Designing an antibody Fv against a Panagrolaimus SXP/RAL-2 protein

The target is the SXP/RAL-2 family Ani s 5-like cation-binding domain-containing protein from Panagrolaimus.

Target sequence: MSSSKREEMKKLFVDTIASTLNDEQKKKFNDIIDNKDLTKQQMRDQIKSFCESCGDATAAKFQEVHGKFEAKKAEYAAKIKENEGKLSAETKALLAQAKTIHEDLTITHAQEHEKMQALLGGAPASAKDELKALGEPFTDLLK

Starting Fv, numbered sequentially along each chain: VH: QVQLQQPGAEVVKPGASVRLSCKASGYTDTFYYMNWVKQRPGQGLEWIGNILTGNGITNHNEKFKSKATLTADTSSSTAYMQLSSLTSDDSAVYYCARKESSAGKGVYWGQGTTLTVSS VL: DVQMTQSPASLSVSVGETVTITCRASENIEGYLAWYQQKQGKSPQLLVYAAPNLAAGVPSRFSGSGSGTQYSLKINSLQSEDFGSYYCQHRKYPPGTFGSGTKLEIK

Structure prediction before any mutation:
Amino acid sequence: MSSSKREEMKKLFVDTIASTLNDEQKKKFNDIIDNKDLTKQQMRDQIKSFCESCGDATAAKFQEVHGKFEAKKAEYAAKIKENEGKLSAETKALLAQAKTIHEDLTITHAQEHEKMQALLGGAPASAKDELKALGEPFTDLLK
Amino acid sequence: QVQLQQPGAEVVKPGASVRLSCKASGYTDTFYYMNWVKQRPGQGLEWIGNILTGNGITNHNEKFKSKATLTADTSSSTAYMQLSSLTSDDSAVYYCARKESSAGKGVYWGQGTTLTVSS
Amino acid sequence: DVQMTQSPASLSVSVGETVTITCRASENIEGYLAWYQQKQGKSPQLLVYAAPNLAAGVPSRFSGSGSGTQYSLKINSLQSEDFGSYYCQHRKYPPGTFGSGTKLEIK
């Protein structure tokens, strides 16, 4: 799991959806979110279908917040491409590996976190320093 | 392409239970929800409830909460509704219905099962 | 629960006429309203969703309108295949209740 920024976005997503739900629905929603055995794909699919089952208002809110999340992801990708020429080969390799882990929907969030920690633990200090110097969004990877 | 198959008719005695089925075919989605709707002869539509087939989460119209139990079997792509303690008021056509994926914006309906509760 | 009041209960009309069917919700449903057509002995079919949007394949002589608590379905230049029953349904949140229906009969 990368950064506290990504955790902030997830909390906003959860809180925004929860604001459309009654207490019984919130309990069911949290049961999905708290199921640590779901892969990233399973979690996404179950939350989407749950929101649709709660009516068109909740379904519309899900689409709104999902769109914001996708827009933020595209923003990060654009900033990485923009700064490509400033990065060492080691730092570019680190970012490519991180991207592969984040895009793997067949793993759980816990497995993603473990893989990211292993990746950062094996990364050269020079690559980490390079990311720090560029600021956000690159510093989010290091958290 | 997407089809919802329901048995055409069921005849049962008062006081019994019955389990109605809705088999989905032609789906591309991995997880979906199924709605159930009641229509008594010559009358309007009543929403009973729905079930999310991937994890069994349900929503019910409170009127039907004790009458209808919704389940699903994802391995056979079949949703079920069990109706208990049957009376003549339960004689109706029962439809399953599922929203199309976001493209198309339609609703797929089964052909309905006609339930007759008769002694 | 949201109650849906649909009117009229029935209409006797001729081919070529224009009809309007109305639904009133007991609370603001924010445009989350659908209209269905049901022909005798058949399953309902979606006509309109999210108030003004026509479902795929629905002829342009059908139109939905409304907001808040009041909604209408209009059928211009009625055709012989349009006879049957019409239902509104709010879809804002469960239970998605239906109106009582409007039977559209040939005069």

All structures and effects on binding described here are computed predictions, not laboratory measurements.

Round 1 tries heavy-chain Thr30→Leu + Tyr32→Phe + Asn55→Gln. In the starting design, Thr30 has no steady target contact, Tyr32 grazes target Ser49, and Asn55 hydrogen-bonds to target Gln46. The combination is predicted to be deleterious, so the starting design remains the incumbent. Gln55 keeps the hydrogen bond and also packs against Gln46, while Leu30 and Phe32 make no lasting contact. Elsewhere, heavy-chain Ser102 meets target Glu52, and heavy-chain Ile57 loses target Ile32. That lost hydrophobic contact may matter, but no single change can be blamed.

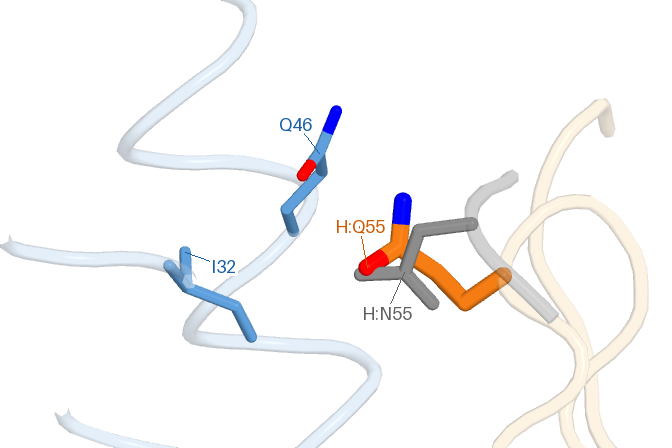
Heavy-chain Asn55→Gln near target Ile32 and Gln46, with the old side chain in gray, the new one in orange and target residues in blue. The close-ups each come from a single predicted structure, whose polar contacts are dashed; some don't hold up in repeat predictions, and the text doesn't count them.

Round 2 makes one change, light-chain Tyr32→Asn. The tyrosine lies against target Asp56, Ala57 and Ala60. The modelled interaction gets much weaker, and the Fv can no longer be placed with confidence. A broad ring is well suited to covering the small methyl groups of two helical alanines, and asparagine is probably too short and polar to substitute.

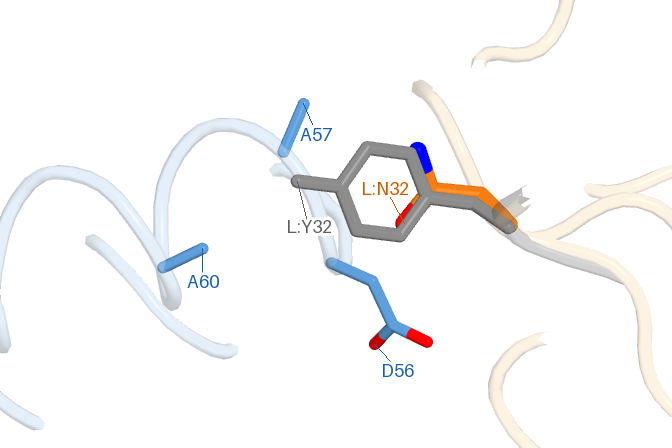
Light-chain Tyr32→Asn, laid onto the earlier design's pose, with target Asp56, Ala57 and Ala60.

Round 3 combines heavy-chain Phe31→Gly + light-chain Tyr32→His + light-chain Lys92→Arg. Phe31 rests on target Gln46 and hydrogen-bonds through its backbone to target Ser49. Tyr32 covers the patch just described, and Lys92 shares a backbone hydrogen bond with target Ala57. By the model, this variant is far less likely to bind. It yields no reliable arrangement to inspect. Removing one ring and shrinking another plausibly costs packing, though the three effects cannot be separated.

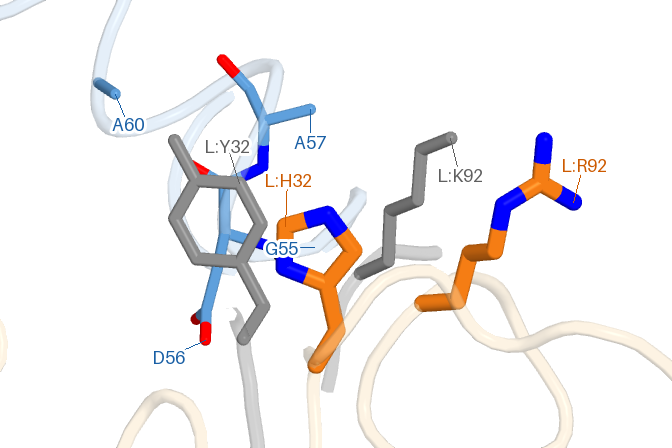
Light-chain Tyr32→His + Lys92→Arg beside target Gly55, Asp56, Ala57 and Ala60.

Round 4 tests light-chain Arg91→Tyr. The arginine holds target Asp56 through a salt bridge, packing and a hydrogen bond between the two backbones. The change is predicted to be strongly deleterious, and the geometry of the complex becomes uncertain. Tyrosine cannot pair charges with the aspartate, and its rigid ring may also fit poorly in a space occupied by a flexible chain.

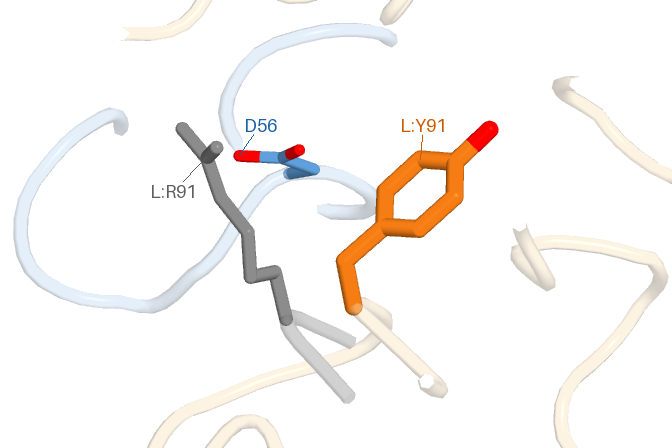
Light-chain Arg91→Tyr next to target Asp56.

Round 5 turns to heavy-chain Leu52→Val, where the leucine contacts target Ser49 and Phe50. The variant is expected to be a stronger binder and becomes the incumbent. Val52 still touches Ser49 but no longer reaches Phe50, while heavy-chain Asn50 gains packing against target Ser53. The shorter side chain may let this part of CDR-H2 settle more comfortably on the helix.

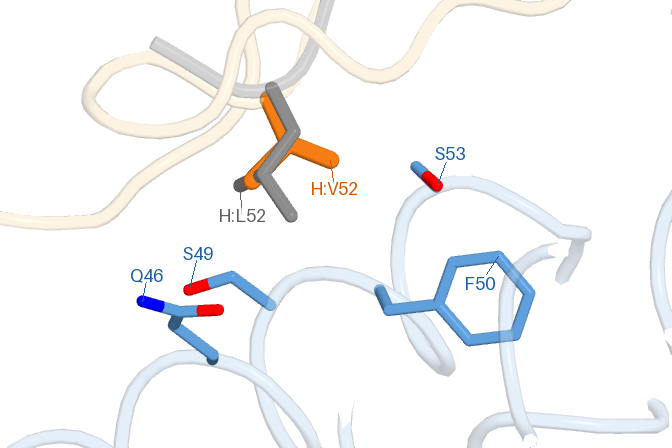
Heavy-chain Leu52→Val facing target Gln46, Ser49, Phe50 and Ser53.

Round 6 tries light-chain Arg91→Leu, again replacing the arginine paired with target Asp56. The modelled interaction gets weaker, and arginine stays. Leucine preserves the backbone hydrogen bond and the packing but loses the salt bridge. Since both uncharged replacements fall short of their incumbents, the positive charge is probably what this position needs.

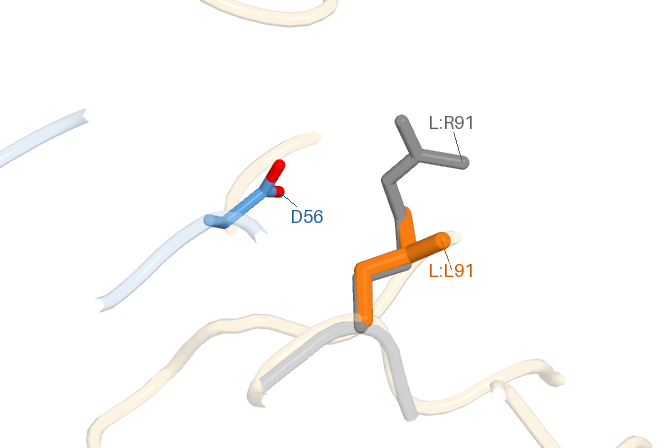
Light-chain Arg91→Leu next to target Asp56.

In round 7 the change is heavy-chain Ile57→Ala. The isoleucine sits among target Lys28, Ile32 and Phe50. The result is expected to be a weaker binder and is set aside. Alanine still touches Lys28 and Phe50 but misses Ile32, which heavy-chain Asn55 now contacts. A lone methyl group presumably fills this largely hydrophobic patch less well, and a polar neighbour does not make up the difference.

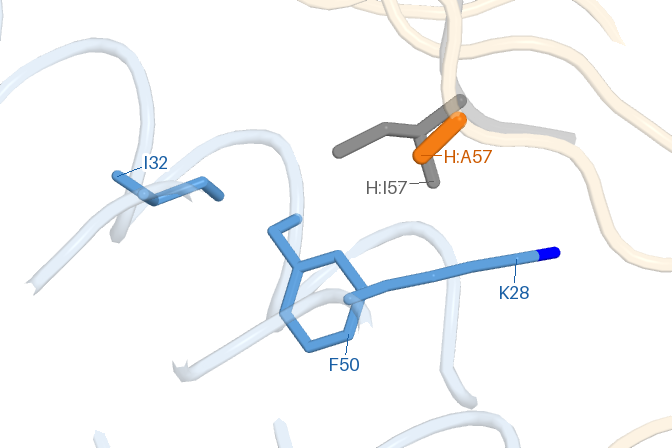
Heavy-chain Ile57→Ala among target Lys28, Ile32 and Phe50.

Round 8 introduces heavy-chain Tyr33→Ala, at a ring that lies against target Glu52 and Ser53. The change is predicted to be beneficial and joins Val52 in the incumbent. Ala33 touches only Ser53, and heavy-chain Phe31 loses its backbone hydrogen bond to target Ser49. These losses do not explain the gain. One possibility is that the ring crowded the helix.

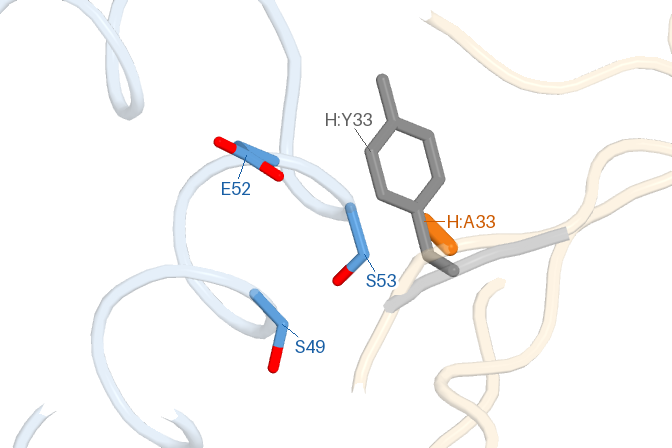
Heavy-chain Tyr33→Ala with target Ser49, Glu52 and Ser53.

Round 9 examines heavy-chain Asn55→Asp, exchanging the amide that hydrogen-bonds to target Gln46 for a carboxylate. The predicted effect is neutral, so the incumbent keeps asparagine. Asp55 only brushes Gln46, which suggests that this hydrogen bond contributes little on its own.

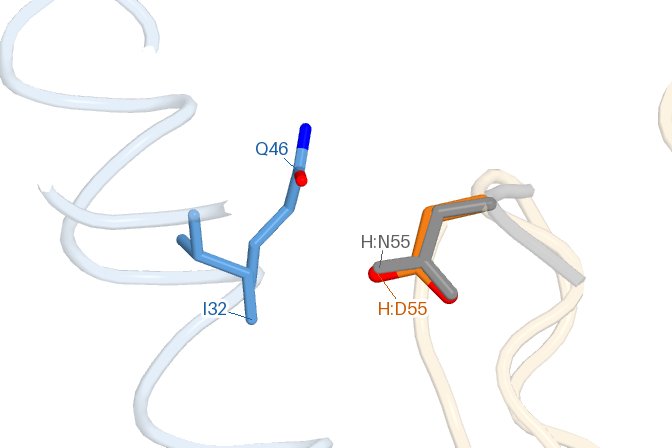
Heavy-chain Asn55→Asp near target Ile32 and Gln46.

Round 10 makes heavy-chain Lys99→Arg in CDR-H3, where the lysine forms its own salt bridge to target Asp56. The modelled interaction is essentially unchanged, and lysine is retained. Arginine makes the same bridge, so either positively charged side chain appears to serve.

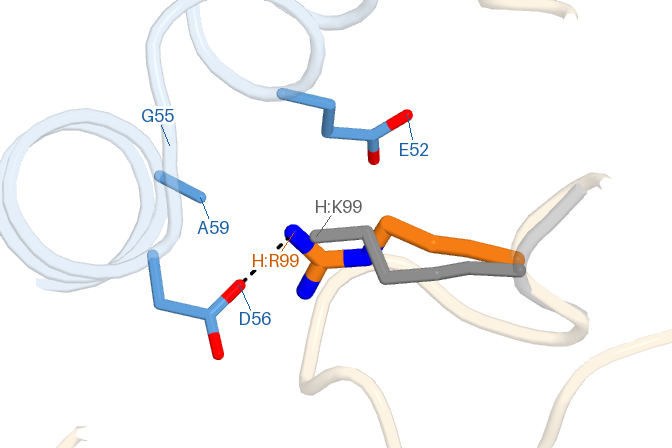
Heavy-chain Lys99→Arg with target Glu52, Gly55, Asp56 and Ala59.

Round 11 tests heavy-chain Asn59→Pro. In the incumbent, this asparagine hydrogen-bonds to both the backbone and the side chain of target Ser53. The variant is less likely to bind, by the model, and is dropped. Proline merely rests against Ser53. Nearby heavy-chain contacts also disappear: Asn55 with target Gln46, Ile57 with target Ile32, and the Thr58 backbone with target Lys28. Proline lacks the side-chain amide and restricts the backbone, so it probably disturbs the neighbouring stretch of CDR-H2 as well as its own site.

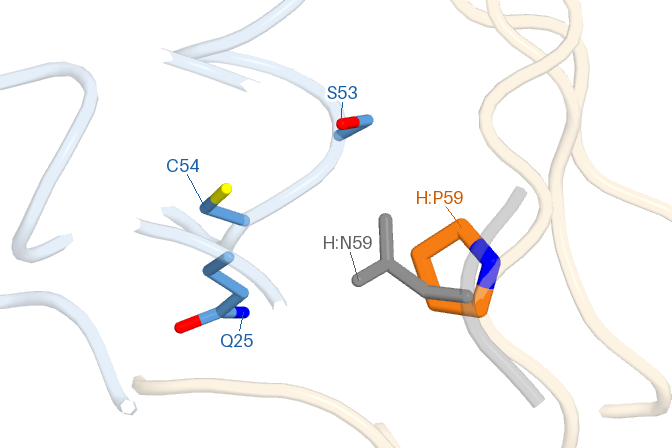
Heavy-chain Asn59→Pro beside target Gln25, Ser53 and Cys54.

Round 12 brings together heavy-chain Asn50→Leu + light-chain Lys92→His + light-chain Pro94→Tyr. Asn50 packs against target Ser53 and hydrogen-bonds to its backbone. The Lys92 backbone by now bonds to those of target Asp56 and Ala57, and Pro94 touches target Cys54. A much weaker binder is expected, and the model offers no dependable placement. Leucine cannot make the asparagine's side-chain hydrogen bond, and tyrosine may be too large at position 94, but neither idea is tested alone.

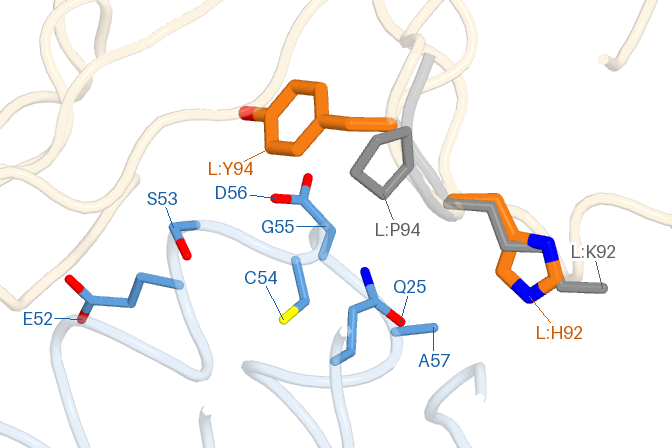
Light-chain Pro94→Tyr + Lys92→His with target Gln25 and the stretch from Glu52 to Ala57.

Round 13 tries light-chain Lys92→Ala, at the residue whose backbone meets target Asp56 and Ala57. The change is predicted to be neutral and is not adopted. Alanine makes the same backbone hydrogen bonds. This position seems to contribute through its main chain, with little need for the lysine's length or charge.

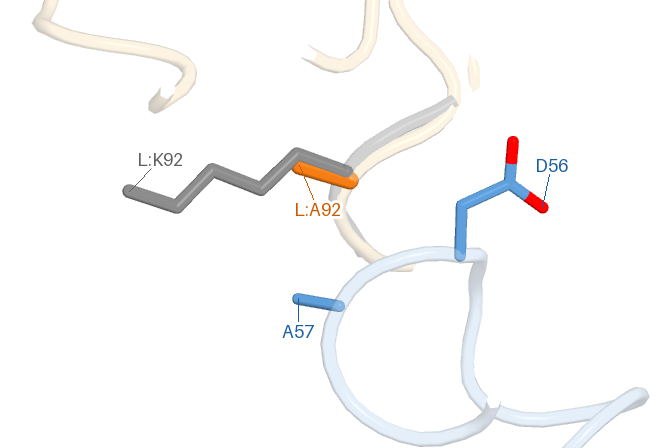
Light-chain Lys92→Ala beside target Asp56 and Ala57.

Round 14 applies heavy-chain Asn55→Gly + heavy-chain Ile57→Gly + light-chain Tyr32→Thr. Asn55 bonds to target Gln46, Ile57 lies on target Lys28, Ile32 and Phe50, and Tyr32 covers target Asp56, Ala57 and Ala60. The modelled interaction weakens sharply. Neither glycine holds a steady contact, and threonine reaches only Asp56. The loss of packing at two separate patches is a likely cause, in keeping with the single changes of rounds 2 and 7.

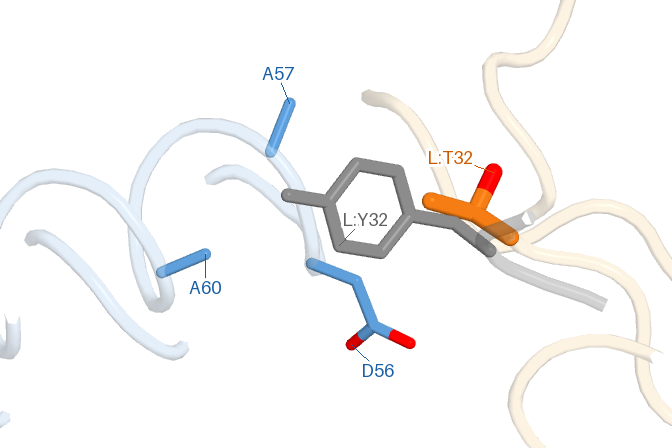
Light-chain Tyr32→Thr facing target Asp56, Ala57 and Ala60.

Round 15 combines heavy-chain Phe31→Trp + heavy-chain Thr58→Asn + light-chain Pro94→Gly. Phe31 now lies against target Asp45 and Gln46, the Thr58 backbone bonds to target Lys28, and Pro94 rests on target Cys54. Together they are predicted to be strongly deleterious. Trp31 keeps only Gln46, and Asn58 preserves the backbone bond. Gly94 trades its packing on Cys54 for a backbone hydrogen bond, while heavy-chain Asn55 loses its bond to Gln46. Reduced packing and a more flexible CDR-L3 could both contribute.

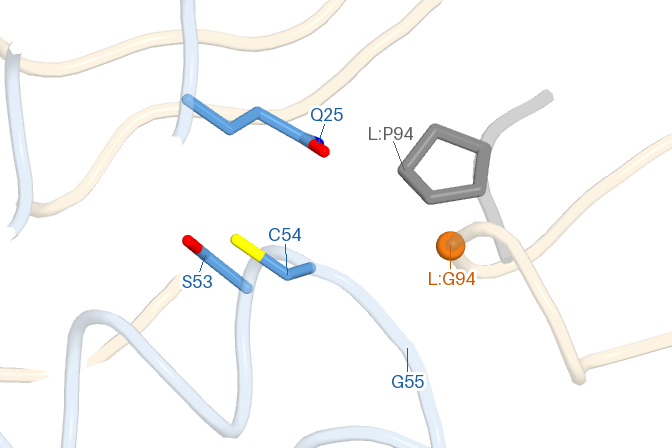
Light-chain Pro94→Gly with target Gln25, Ser53, Cys54 and Gly55.

Round 16 tests heavy-chain Ala33→Arg + heavy-chain Ile57→Val + light-chain Tyr93→Asp. Ala33 touches target Ser53, Ile57 occupies its hydrophobic patch, and Tyr93 skims target Cys54 and Gly55. The model finds this variant far less likely to bind and cannot position it reliably, so the incumbent stands. Arginine restores bulk where trimming tyrosine helped, which makes crowding plausible, although the other two changes may share the blame.

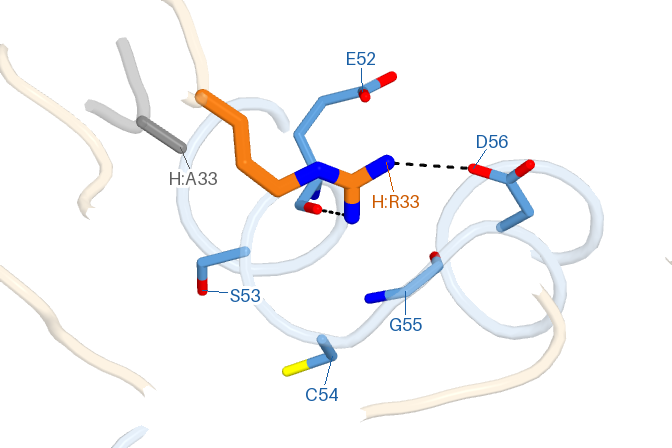
Heavy-chain Ala33→Arg alongside target residues Glu52 to Asp56.

Round 17 applies heavy-chain Phe31→Tyr + heavy-chain Ser101→Tyr + light-chain Pro94→Val. Phe31 contacts target Asp45 and Gln46, Ser101 only just reaches target Lys48, and Pro94 sits on target Cys54. The modelled interaction gets stronger, and all three changes enter the incumbent. Tyr31 keeps the packing and adds a hydrogen bond to Gln46. Tyr101 lies across target Glu52, Asp56 and Ala59 and hydrogen-bonds to Asp56. Val94 gains the backbone bond to Cys54 seen with glycine, but also keeps the packing. Each change adds a plausible interaction, so the credit belongs to the set.

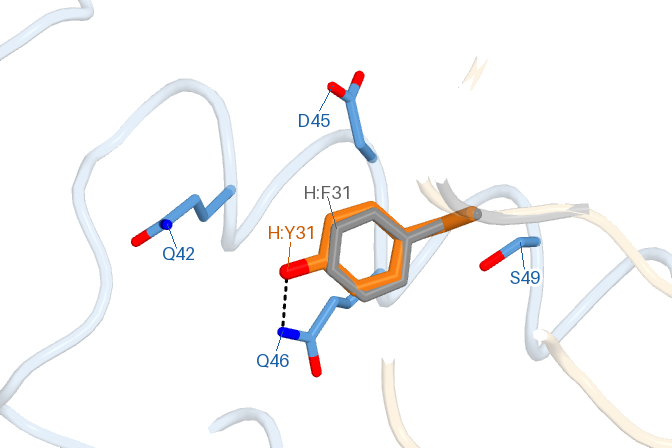
Heavy-chain Phe31→Tyr with target Gln42, Asp45, Gln46 and Ser49.

This incumbent is the best design overall. It carries heavy-chain Phe31→Tyr + Tyr33→Ala + Leu52→Val + Ser101→Tyr and light-chain Pro94→Val. Its interface is modelled with confidence, and it is expected to be a far stronger binder than the starting Fv.

Final sequence: VH: QVQLQQPGAEVVKPGASVRLSCKASGYTDTYYAMNWVKQRPGQGLEWIGNIVTGNGITNHNEKFKSKATLTADTSSSTAYMQLSSLTSDDSAVYYCARKEYSAGKGVYWGQGTTLTVSS VL: DVQMTQSPASLSVSVGETVTITCRASENIEGYLAWYQQKQGKSPQLLVYAAPNLAAGVPSRFSGSGSGTQYSLKINSLQSEDFGSYYCQHRKYVPGTFGSGTKLEIK

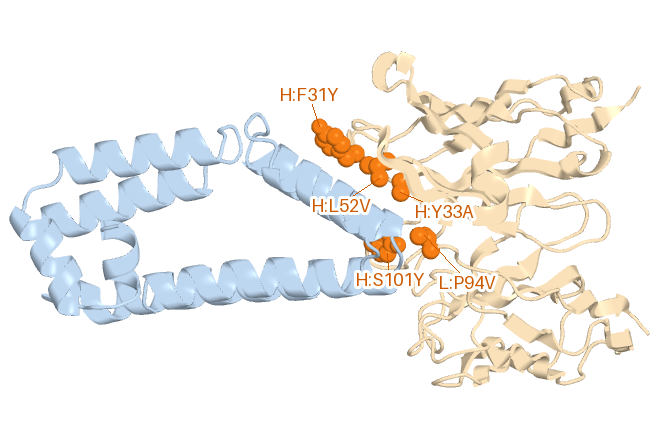
The whole final complex, with the target in pale blue, the Fv in pale orange and the side chains that differ from the start as orange spheres.

The predictions favor a binder that surrounds target Asp56 with positive charge, from arginine at light-chain 91 and lysine or arginine at heavy-chain 99. They also favor substantial side chains on two largely nonpolar patches: light-chain Tyr32 over target Ala57 and Ala60, and heavy-chain Ile57 against target Lys28, Ile32 and Phe50. Along target Ser49 and Ser53, the preference is for compact residues, heavy-chain Ala33 and Val52, with heavy-chain Asn50 and Asn59 supplying hydrogen bonds to Ser53.

Tyrosines at heavy-chain 31 and 101 and valine at light-chain 94 are favored as a group. Light-chain 92 and heavy-chain 58 make their contacts through the backbone, and the former tolerates alanine, just as heavy-chain 55 tolerates aspartate. A framework salt bridge from heavy-chain Lys65 to target Glu24 is present in both the starting and final designs, but its importance is untested.

The changes to avoid, by the model, are removing the charge at light-chain 91, shrinking light-chain Tyr32 or heavy-chain Ile57, placing proline at heavy-chain 59, and returning bulk to heavy-chain 33.